We begin with a 94-residue minibinder and its target, a RusA family crossover junction endodeoxyribonuclease from Leuconostoc.

Here is the target: MNITIPLTVSPSPHNQSKTNRYGGVYKSKREIAYITELEQAINKLHIQERYVEQYLTVRYTFGIKPPKSWSIKKTTQALEQTILPTNKTIGDIDNIVKSTQDVLMRTNIIDDDSNIVNLSATKIYSPEPFVQIEVQQYEPITRTIRTKNKT

And here is the starting design: SELEKLLRALEAKIREKISDPKEREAAFKAAERLRRLFERRKAAAPPDTTTVAAGAVALLREGRSVLLHAEMSRARGGSDWRITSANVVVFPPR

This is the structural model for those sequences.
């Protein structure tokens, strides 16, 4: 499966909140906006692929919109991939993967993210936000183990 | 060559996602700009650089746009670059 989804909100990280003495966890408004839009967009595609109890390779590309305050020159450098999205406000890529995989599970594309044995993810600047998602079955390399005869 | 394969892959994705001939022409010109940027980046890459990327944007009709993005990789110190990613993303009006 390989899909590309243009968005209005940039891919956003999963919030890891510390547990209070009563065990509360919450999602930020930013993460909620992202996962809501992504889920709606995925549902409209009527994706038939479902990956159940399979080893998976997953690849993500996250498109982040450059700040509006950037010059034409800096924006051009960003869109040509000379400048990459590392500002702290963008979020760490592992947390963006986490929020995105929660959506893949909620939309039943994958049954469990624990089945992902090979993962790659890239953040890039883009004129508008997007996410590209590739899911494939991962086959383990089977090697013939030769037993040496005792001489 | 590997850059010819990249250009053909991008052109195929452009035809799949963009039907208007004038919009396709704008996207094809962006693919050529991306190819030229890759040539420069591959030539300038130090031996320890194993991955290069490039992007190009084209304006389409009615406020639409398209991003072309590609990535190539090689073994450390090698000269055999291979395509590892090629994306065409069409954005609706904003």
């Amino acid at each position: 499966m390989n899909i590309t989804i243009p968005l209005t909100v940039s891919p956003s990280p999963h919030n890891q909140s510390k547990t209070n003495r009563y065990g509360g966890v919450y999602k930020s408004k930013r993460e909620i906006a992202y996962i809501t839009e992504l889920e709606q967009a995925i549902n409209k595609l009527h994706i038939q692929e479902r990956y159940v109890e399979q080893y998976l390779t997953v690849r993500y590309t996250f498109g982040i919109k450059p700040p509006k305050s950037w010059s034409i020159k800096k924006t051009t450098q960003a869109l040509e991939q000379t400048i990459l999205p590392t500002n702290k406000t963008i979020g760490d890529i592992d947390n963006i993967v986490k929020s995105t995989q929660d959506v893949l599970m909620r939309t039943n594309i994958i049954d469990d993210d624990s089945n992902i044995v090979n993962l790659s993810a890239t953040k890039i600047y883009s004129p508008e936000p997007f996410v590209q998602i590739e899911v494939q079955q991962y086959e383990p390399i089977t090697r013939t183990i030769r037993t040496k005869n005792k001489t | 060559s590997e850059l010819e394969k990249l250009l053909r892959a991008l052109e195929a994705k452009i035809r799949e996602k963009i039907s208007d001939p004038k919009e396709r022409e704008a996207a094809f010109k962006a693919a050529e700009r991306l190819r030229r940027l890759f040539e420069r980046r591959k030539a300038a890459a130090p031996p320890d650089t194993t991955t290069v990327a490039a992007g190009a944007v084209a304006l389409l009709r009615e406020g639409r746009s398209v991003l072309l993005h590609a990535e190539m990789s090689r073994a450390r110190g090698g000269s055999d670059w291979r395509i590892t990613s090629a994306n065409v993303v069409v954005f609706p009006p904003r």

Every structure and binding effect we discuss comes from computation, with nothing measured.

The binder lays three strands against the target. Its Val57, Leu67 and His69 cover a patch around target Leu79, Gln81, Ile124 and Pro127, while its Val89 and Phe91 both meet target Phe130. From the binder's second helix, Leu37 and Arg41 reach target Glu80.

## Mutant 1

We change leucine 37 to arginine and phenylalanine 91 to asparagine. The leucine rests against target Glu80, and the phenylalanine, on the third strand, against Pro6, Pro127, Glu128 and Phe130.

Predicted binding is greatly reduced. Arg37 gains a salt bridge to target Glu80, but Asn91 reaches only target Glu128. Losing the ring's broad nonpolar contact probably hurts, though either mutation may contribute.

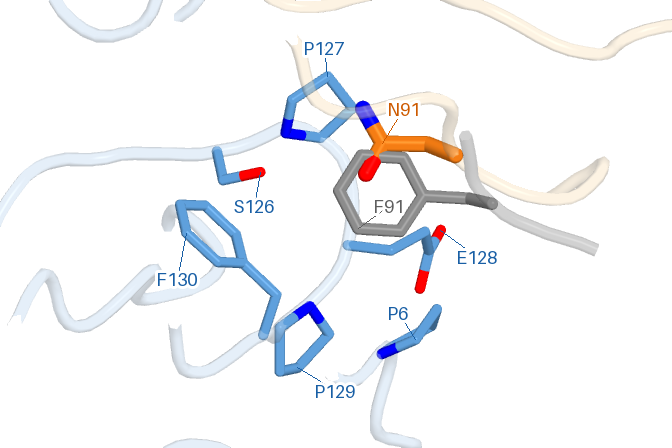
Phenylalanine 91 to asparagine near target Pro6 and Phe130, with the old side chain gray, the new orange and the target blue. The close-ups each come from a single predicted structure, whose polar contacts are dashed; some don't hold up in repeat predictions, and the text doesn't count them.

## Mutant 2

Next come phenylalanine 38 to alanine and valine 89 to phenylalanine. The former, on the second helix, has no lasting target contact; the third-strand valine touches target Thr4 and Phe130.

This is expected to be a stronger binder, and it becomes the reference, the design we build on and compare against. Phe89 extends to target Gln132, although binder Leu67 loses target Phe130 and binder Phe91 loses target Pro6. The added reach may help, but we cannot separate it from the alanine's effect.

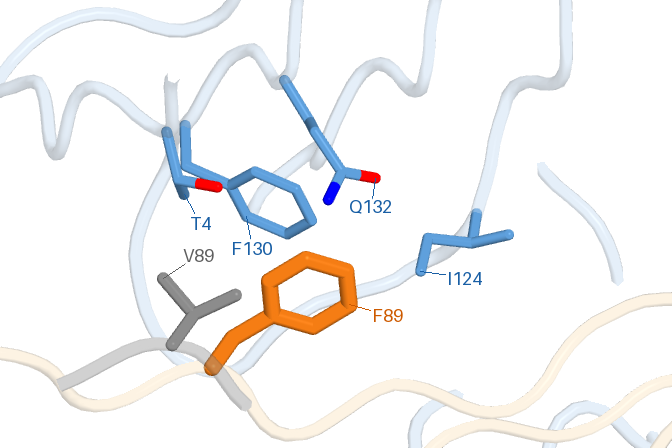
Valine 89 to phenylalanine beside target Thr4, Phe130 and Gln132.

## Mutant 3

On the second strand, we take leucine 67 to phenylalanine and histidine 69 to phenylalanine. The leucine touches target Ser126 and Pro127, the histidine Gln81 and Ile124.

The pair is predicted to be damaging. Phe67 adds target Ile124 and Phe69 keeps the histidine's partners, but binder Val57 loses target Pro127 and binder Phe89 loses target Gln132. Perhaps so many neighboring rings fit poorly together.

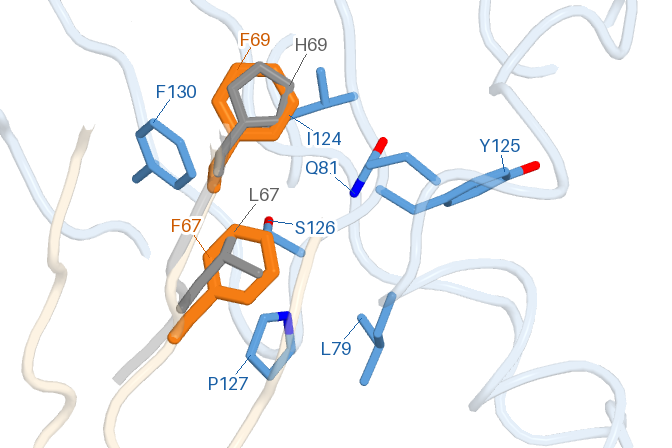
Leucine 67 and histidine 69, each to phenylalanine, near target Gln81, Ile124 and Pro127.

## Mutant 4

Now consider arginine 41 to tyrosine with asparagine 87 to phenylalanine. The arginine hydrogen-bonds to the target's Glu80 backbone and Thr82; the third-strand asparagine grazes Gln132.

We expect a weaker binder. Tyr41 keeps only the backbone bond. Phe87 settles on target Thr4, Phe130 and Gln132, while binder Phe89 gives up the last two, suggesting that the rings compete for one surface.

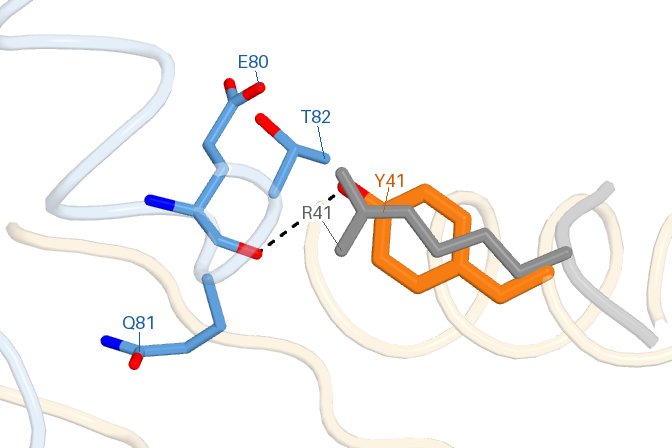
Arginine 41 to tyrosine beside target Glu80 and Thr82.

## Mutant 5

Here we change leucine 37 to phenylalanine and alanine 56 to phenylalanine. The leucine lies against target Glu80, and the first-strand alanine just brushes Leu79.

Predicted binding is reduced. Neither ring finds a new partner, and binder Ala53 picks up target Gln81, so the contacts leave the decline unexplained.

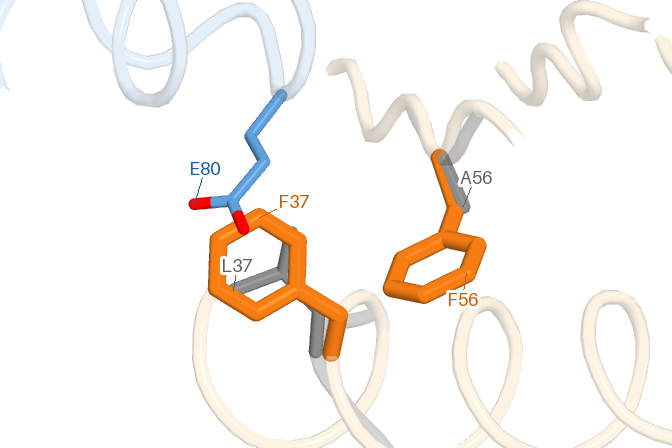
Leucine 37 and alanine 56, each to phenylalanine, with target Glu80.

## Mutant 6

Take arginine 36 to glutamate and histidine 69 to tyrosine. The helical arginine has no regular partner on the target, while the histidine meets target Gln81 and Ile124.

Both are predicted to be tolerated, and the reference stays. Tyr69 keeps the same neighbors, so another flat ring apparently serves.

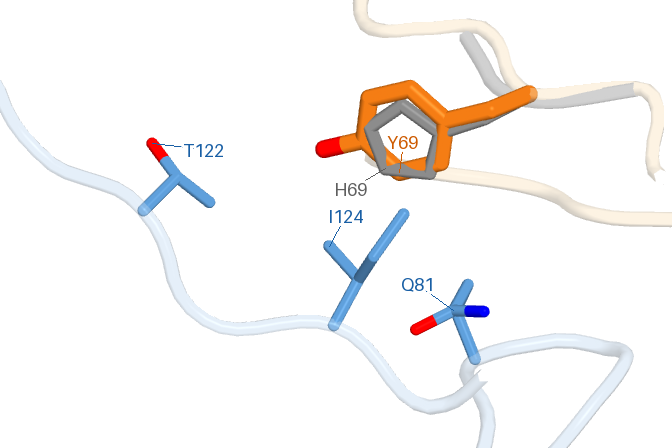
Histidine 69 to tyrosine near target Gln81 and Ile124.

## Mutant 7

We turn to arginine 41 to serine and serine 65 to leucine. The arginine bonds to target Glu80 and Thr82; the second-strand serine scarcely reaches Pro127.

Predicted binding is essentially unchanged, and neither mutation is kept. Ser41 lets go of the target, while Leu65 leans on target Pro127. Either the arginine's bonds matter little or the new nonpolar contact compensates.

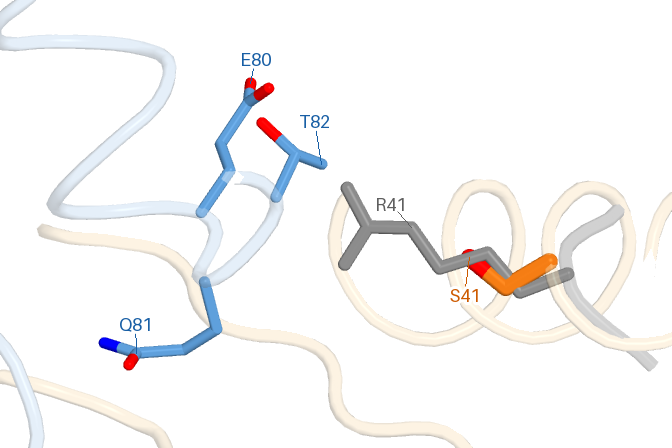
Arginine 41 to serine beside target Glu80 and Thr82.

## Mutant 8

This mutant combines leucine 67 to phenylalanine with phenylalanine 89 to valine, its starting residue. The leucine contacts target Ser126 and Pro127, the outgoing ring Thr4, Phe130 and Gln132.

Predicted binding is improved, giving us a new reference. Phe67 spans target Ile124, Ser126, Pro127 and Phe130. Binder Phe91 regains target Pro6, and binder Ala53 meets target Gln81. Against that, Val89 falls short of target Gln132, and binder Gly55 loses its backbone hydrogen bond to target Glu80. Recalling mutant 3, we might infer that a ring at 67 fits better beside a small residue at 89, though that mutant also altered position 69.

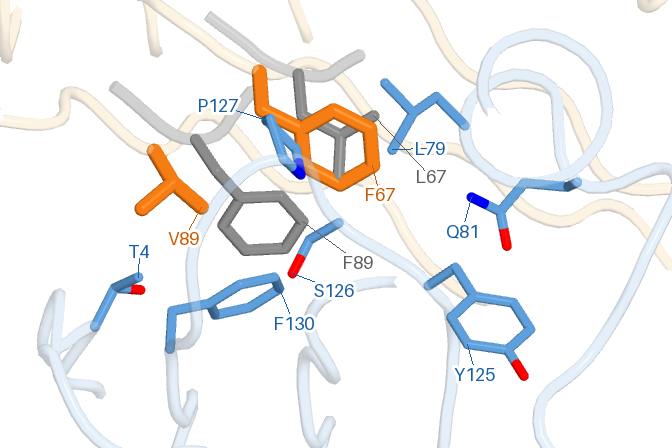
Leucine 67 to phenylalanine and phenylalanine 89 to valine around target Thr4, Pro127 and Phe130.

## Mutant 9

On the first strand, we change alanine 53 to valine and alanine 56 to leucine. One alanine sits against target Gln81, and the other skims Leu79.

The result is expected to be a much weaker binder. Neither larger side chain adds a partner, and binder Leu37 loses target Glu80. Extra bulk may disturb how this edge of the binder sits.

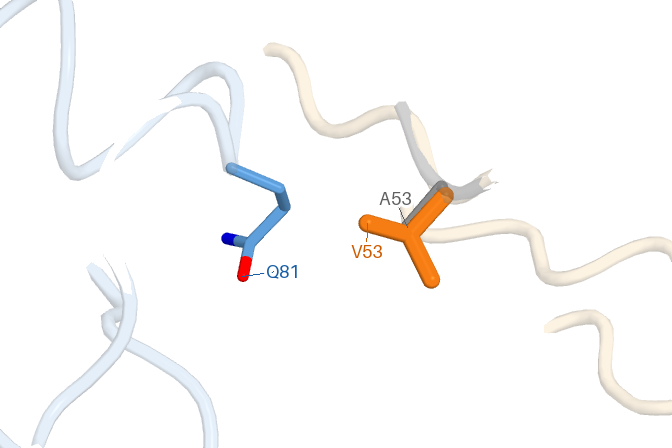
Alanine 53 to valine beside target Gln81.

## Mutant 10

Next are arginine 41 to lysine and histidine 69 to phenylalanine. The arginine bonds to target Glu80 and Thr82, and the histidine rests on Gln81 and Ile124.

Predicted binding hardly moves, so the reference stands. Lys41 preserves both bonds and adds one to the target's Gln81 backbone, while Phe69 retains the histidine's contacts. Each seems a workable substitute.

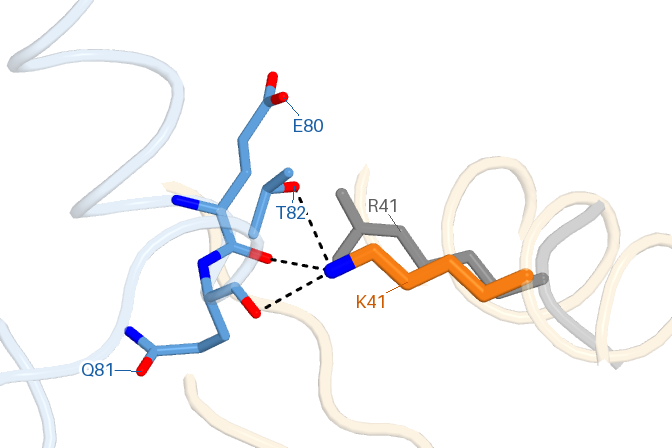
Arginine 41 to lysine near target Glu80, Gln81 and Thr82.

## Mutant 11

Now we have valine 57 to lysine and phenylalanine 91 to arginine. The first-strand valine touches target Leu79 and Pro127; the ring covers Pro6, Pro127, Glu128 and Phe130.

This is predicted to be severely damaging. No reliable binding arrangement emerges, so we cannot read new contacts. Charged groups probably suit these largely nonpolar patches poorly.

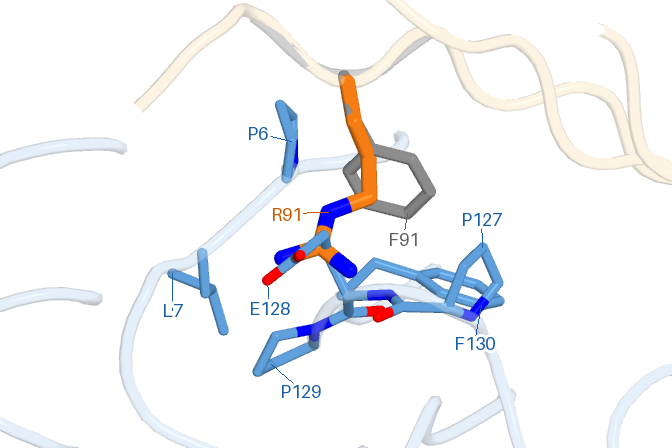
Phenylalanine 91 to arginine, overlaid on the reference's pose, near target Pro6, Pro127 and Phe130.

## Mutant 12

Consider phenylalanine 67 to valine with arginine 94 to phenylalanine. The ring covers target Ile124, Ser126, Pro127 and Phe130, and the terminal arginine hydrogen-bonds to the Leu7 backbone.

Predicted binding is sharply reduced, and the binder's placement becomes uncertain. Valine may be too short to fill the ring's space, though losing the arginine could also matter.

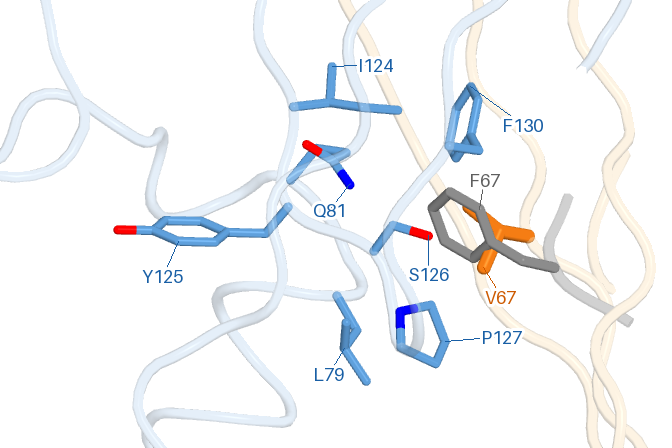
Phenylalanine 67 to valine near target Ile124, Pro127 and Phe130.

## Mutant 13

We pair lysine 17 to phenylalanine with phenylalanine 67 to glutamate. The lysine, on the first helix, only grazes target Thr4; the ring occupies the patch around Ile124 and Phe130.

We expect a far weaker binder, again without a trustworthy complex. A plausible cause is the cost of burying glutamate's charge among nonpolar side chains.

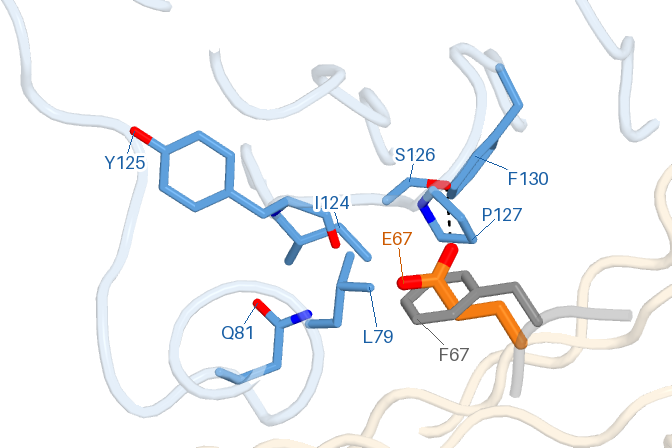
Phenylalanine 67 to glutamate near target Ile124, Pro127 and Phe130.

## Mutant 14

Here the mutations are leucine 37 to lysine and valine 88 to histidine. The leucine presses on target Glu80, while the third-strand valine hardly meets Thr4.

Together they are predicted to be highly damaging. Lys37 forms a salt bridge with target Glu80, His88 stays marginal, and binder Arg94 approaches the like-charged target Lys65. The bridge may not repay the lost leucine packing, and repulsion could add to the cost.

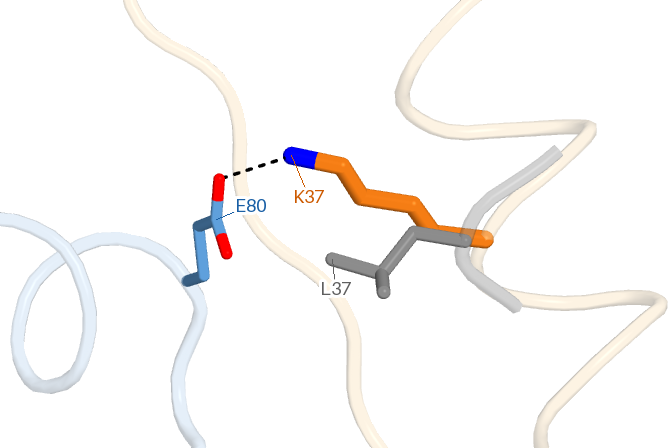
Leucine 37 to lysine beside target Glu80.

## Mutant 15

We change alanine 56 to serine and phenylalanine 67 to tyrosine. The alanine brushes target Leu79, and the ring lies across Ile124, Ser126, Pro127 and Phe130.

Predicted binding is about unchanged, and we keep the reference. Ser56 stays peripheral. Tyr67 gives up target Ile124 and Phe130 but hydrogen-bonds to the target's Gln81 and Leu79 backbone, apparently an even trade.

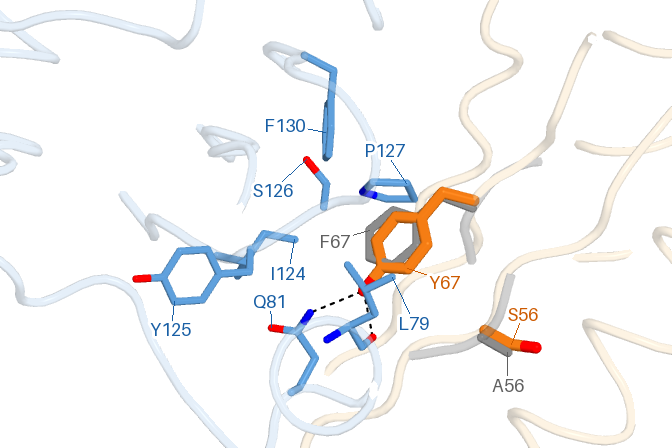
Phenylalanine 67 to tyrosine and alanine 56 to serine near target Leu79, Gln81 and Pro127.

## What this target wants

Our best design is mutant 8: SELEKLLRALEAKIREKISDPKEREAAFKAAERLRRLAERRKAAAPPDTTTVAAGAVALLREGRSVFLHAEMSRARGGSDWRITSANVVVFPPR

It carries phenylalanine 38 to alanine and leucine 67 to phenylalanine. Its interface is modelled with confidence, and it is expected to be a stronger binder than the start.

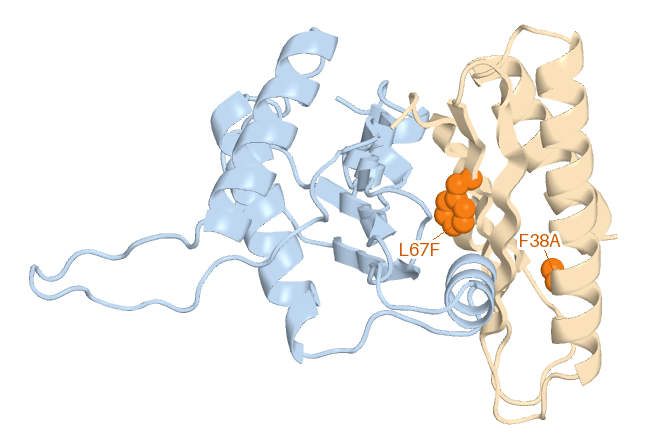
The final complex, target pale blue and binder pale orange, with the changed side chains, Ala38 and Phe67, as orange spheres.

The predictions favor a nonpolar center over target Pro127 and Phe130: an aromatic ring at binder position 67, phenylalanine at 91 and valines at 57 and 89. Around it, they favor keeping leucine at 37 and small residues at 53 and 56. Position 69 accepts several rings, and 41 takes arginine or lysine to bond with target Glu80 and Thr82, though those bonds may be dispensable.

Because the mutations come in pairs, these preferences remain inferences. They argue against charges in the center, extra rings crowded beside it, and trading the packing of binder Leu37 for a salt bridge.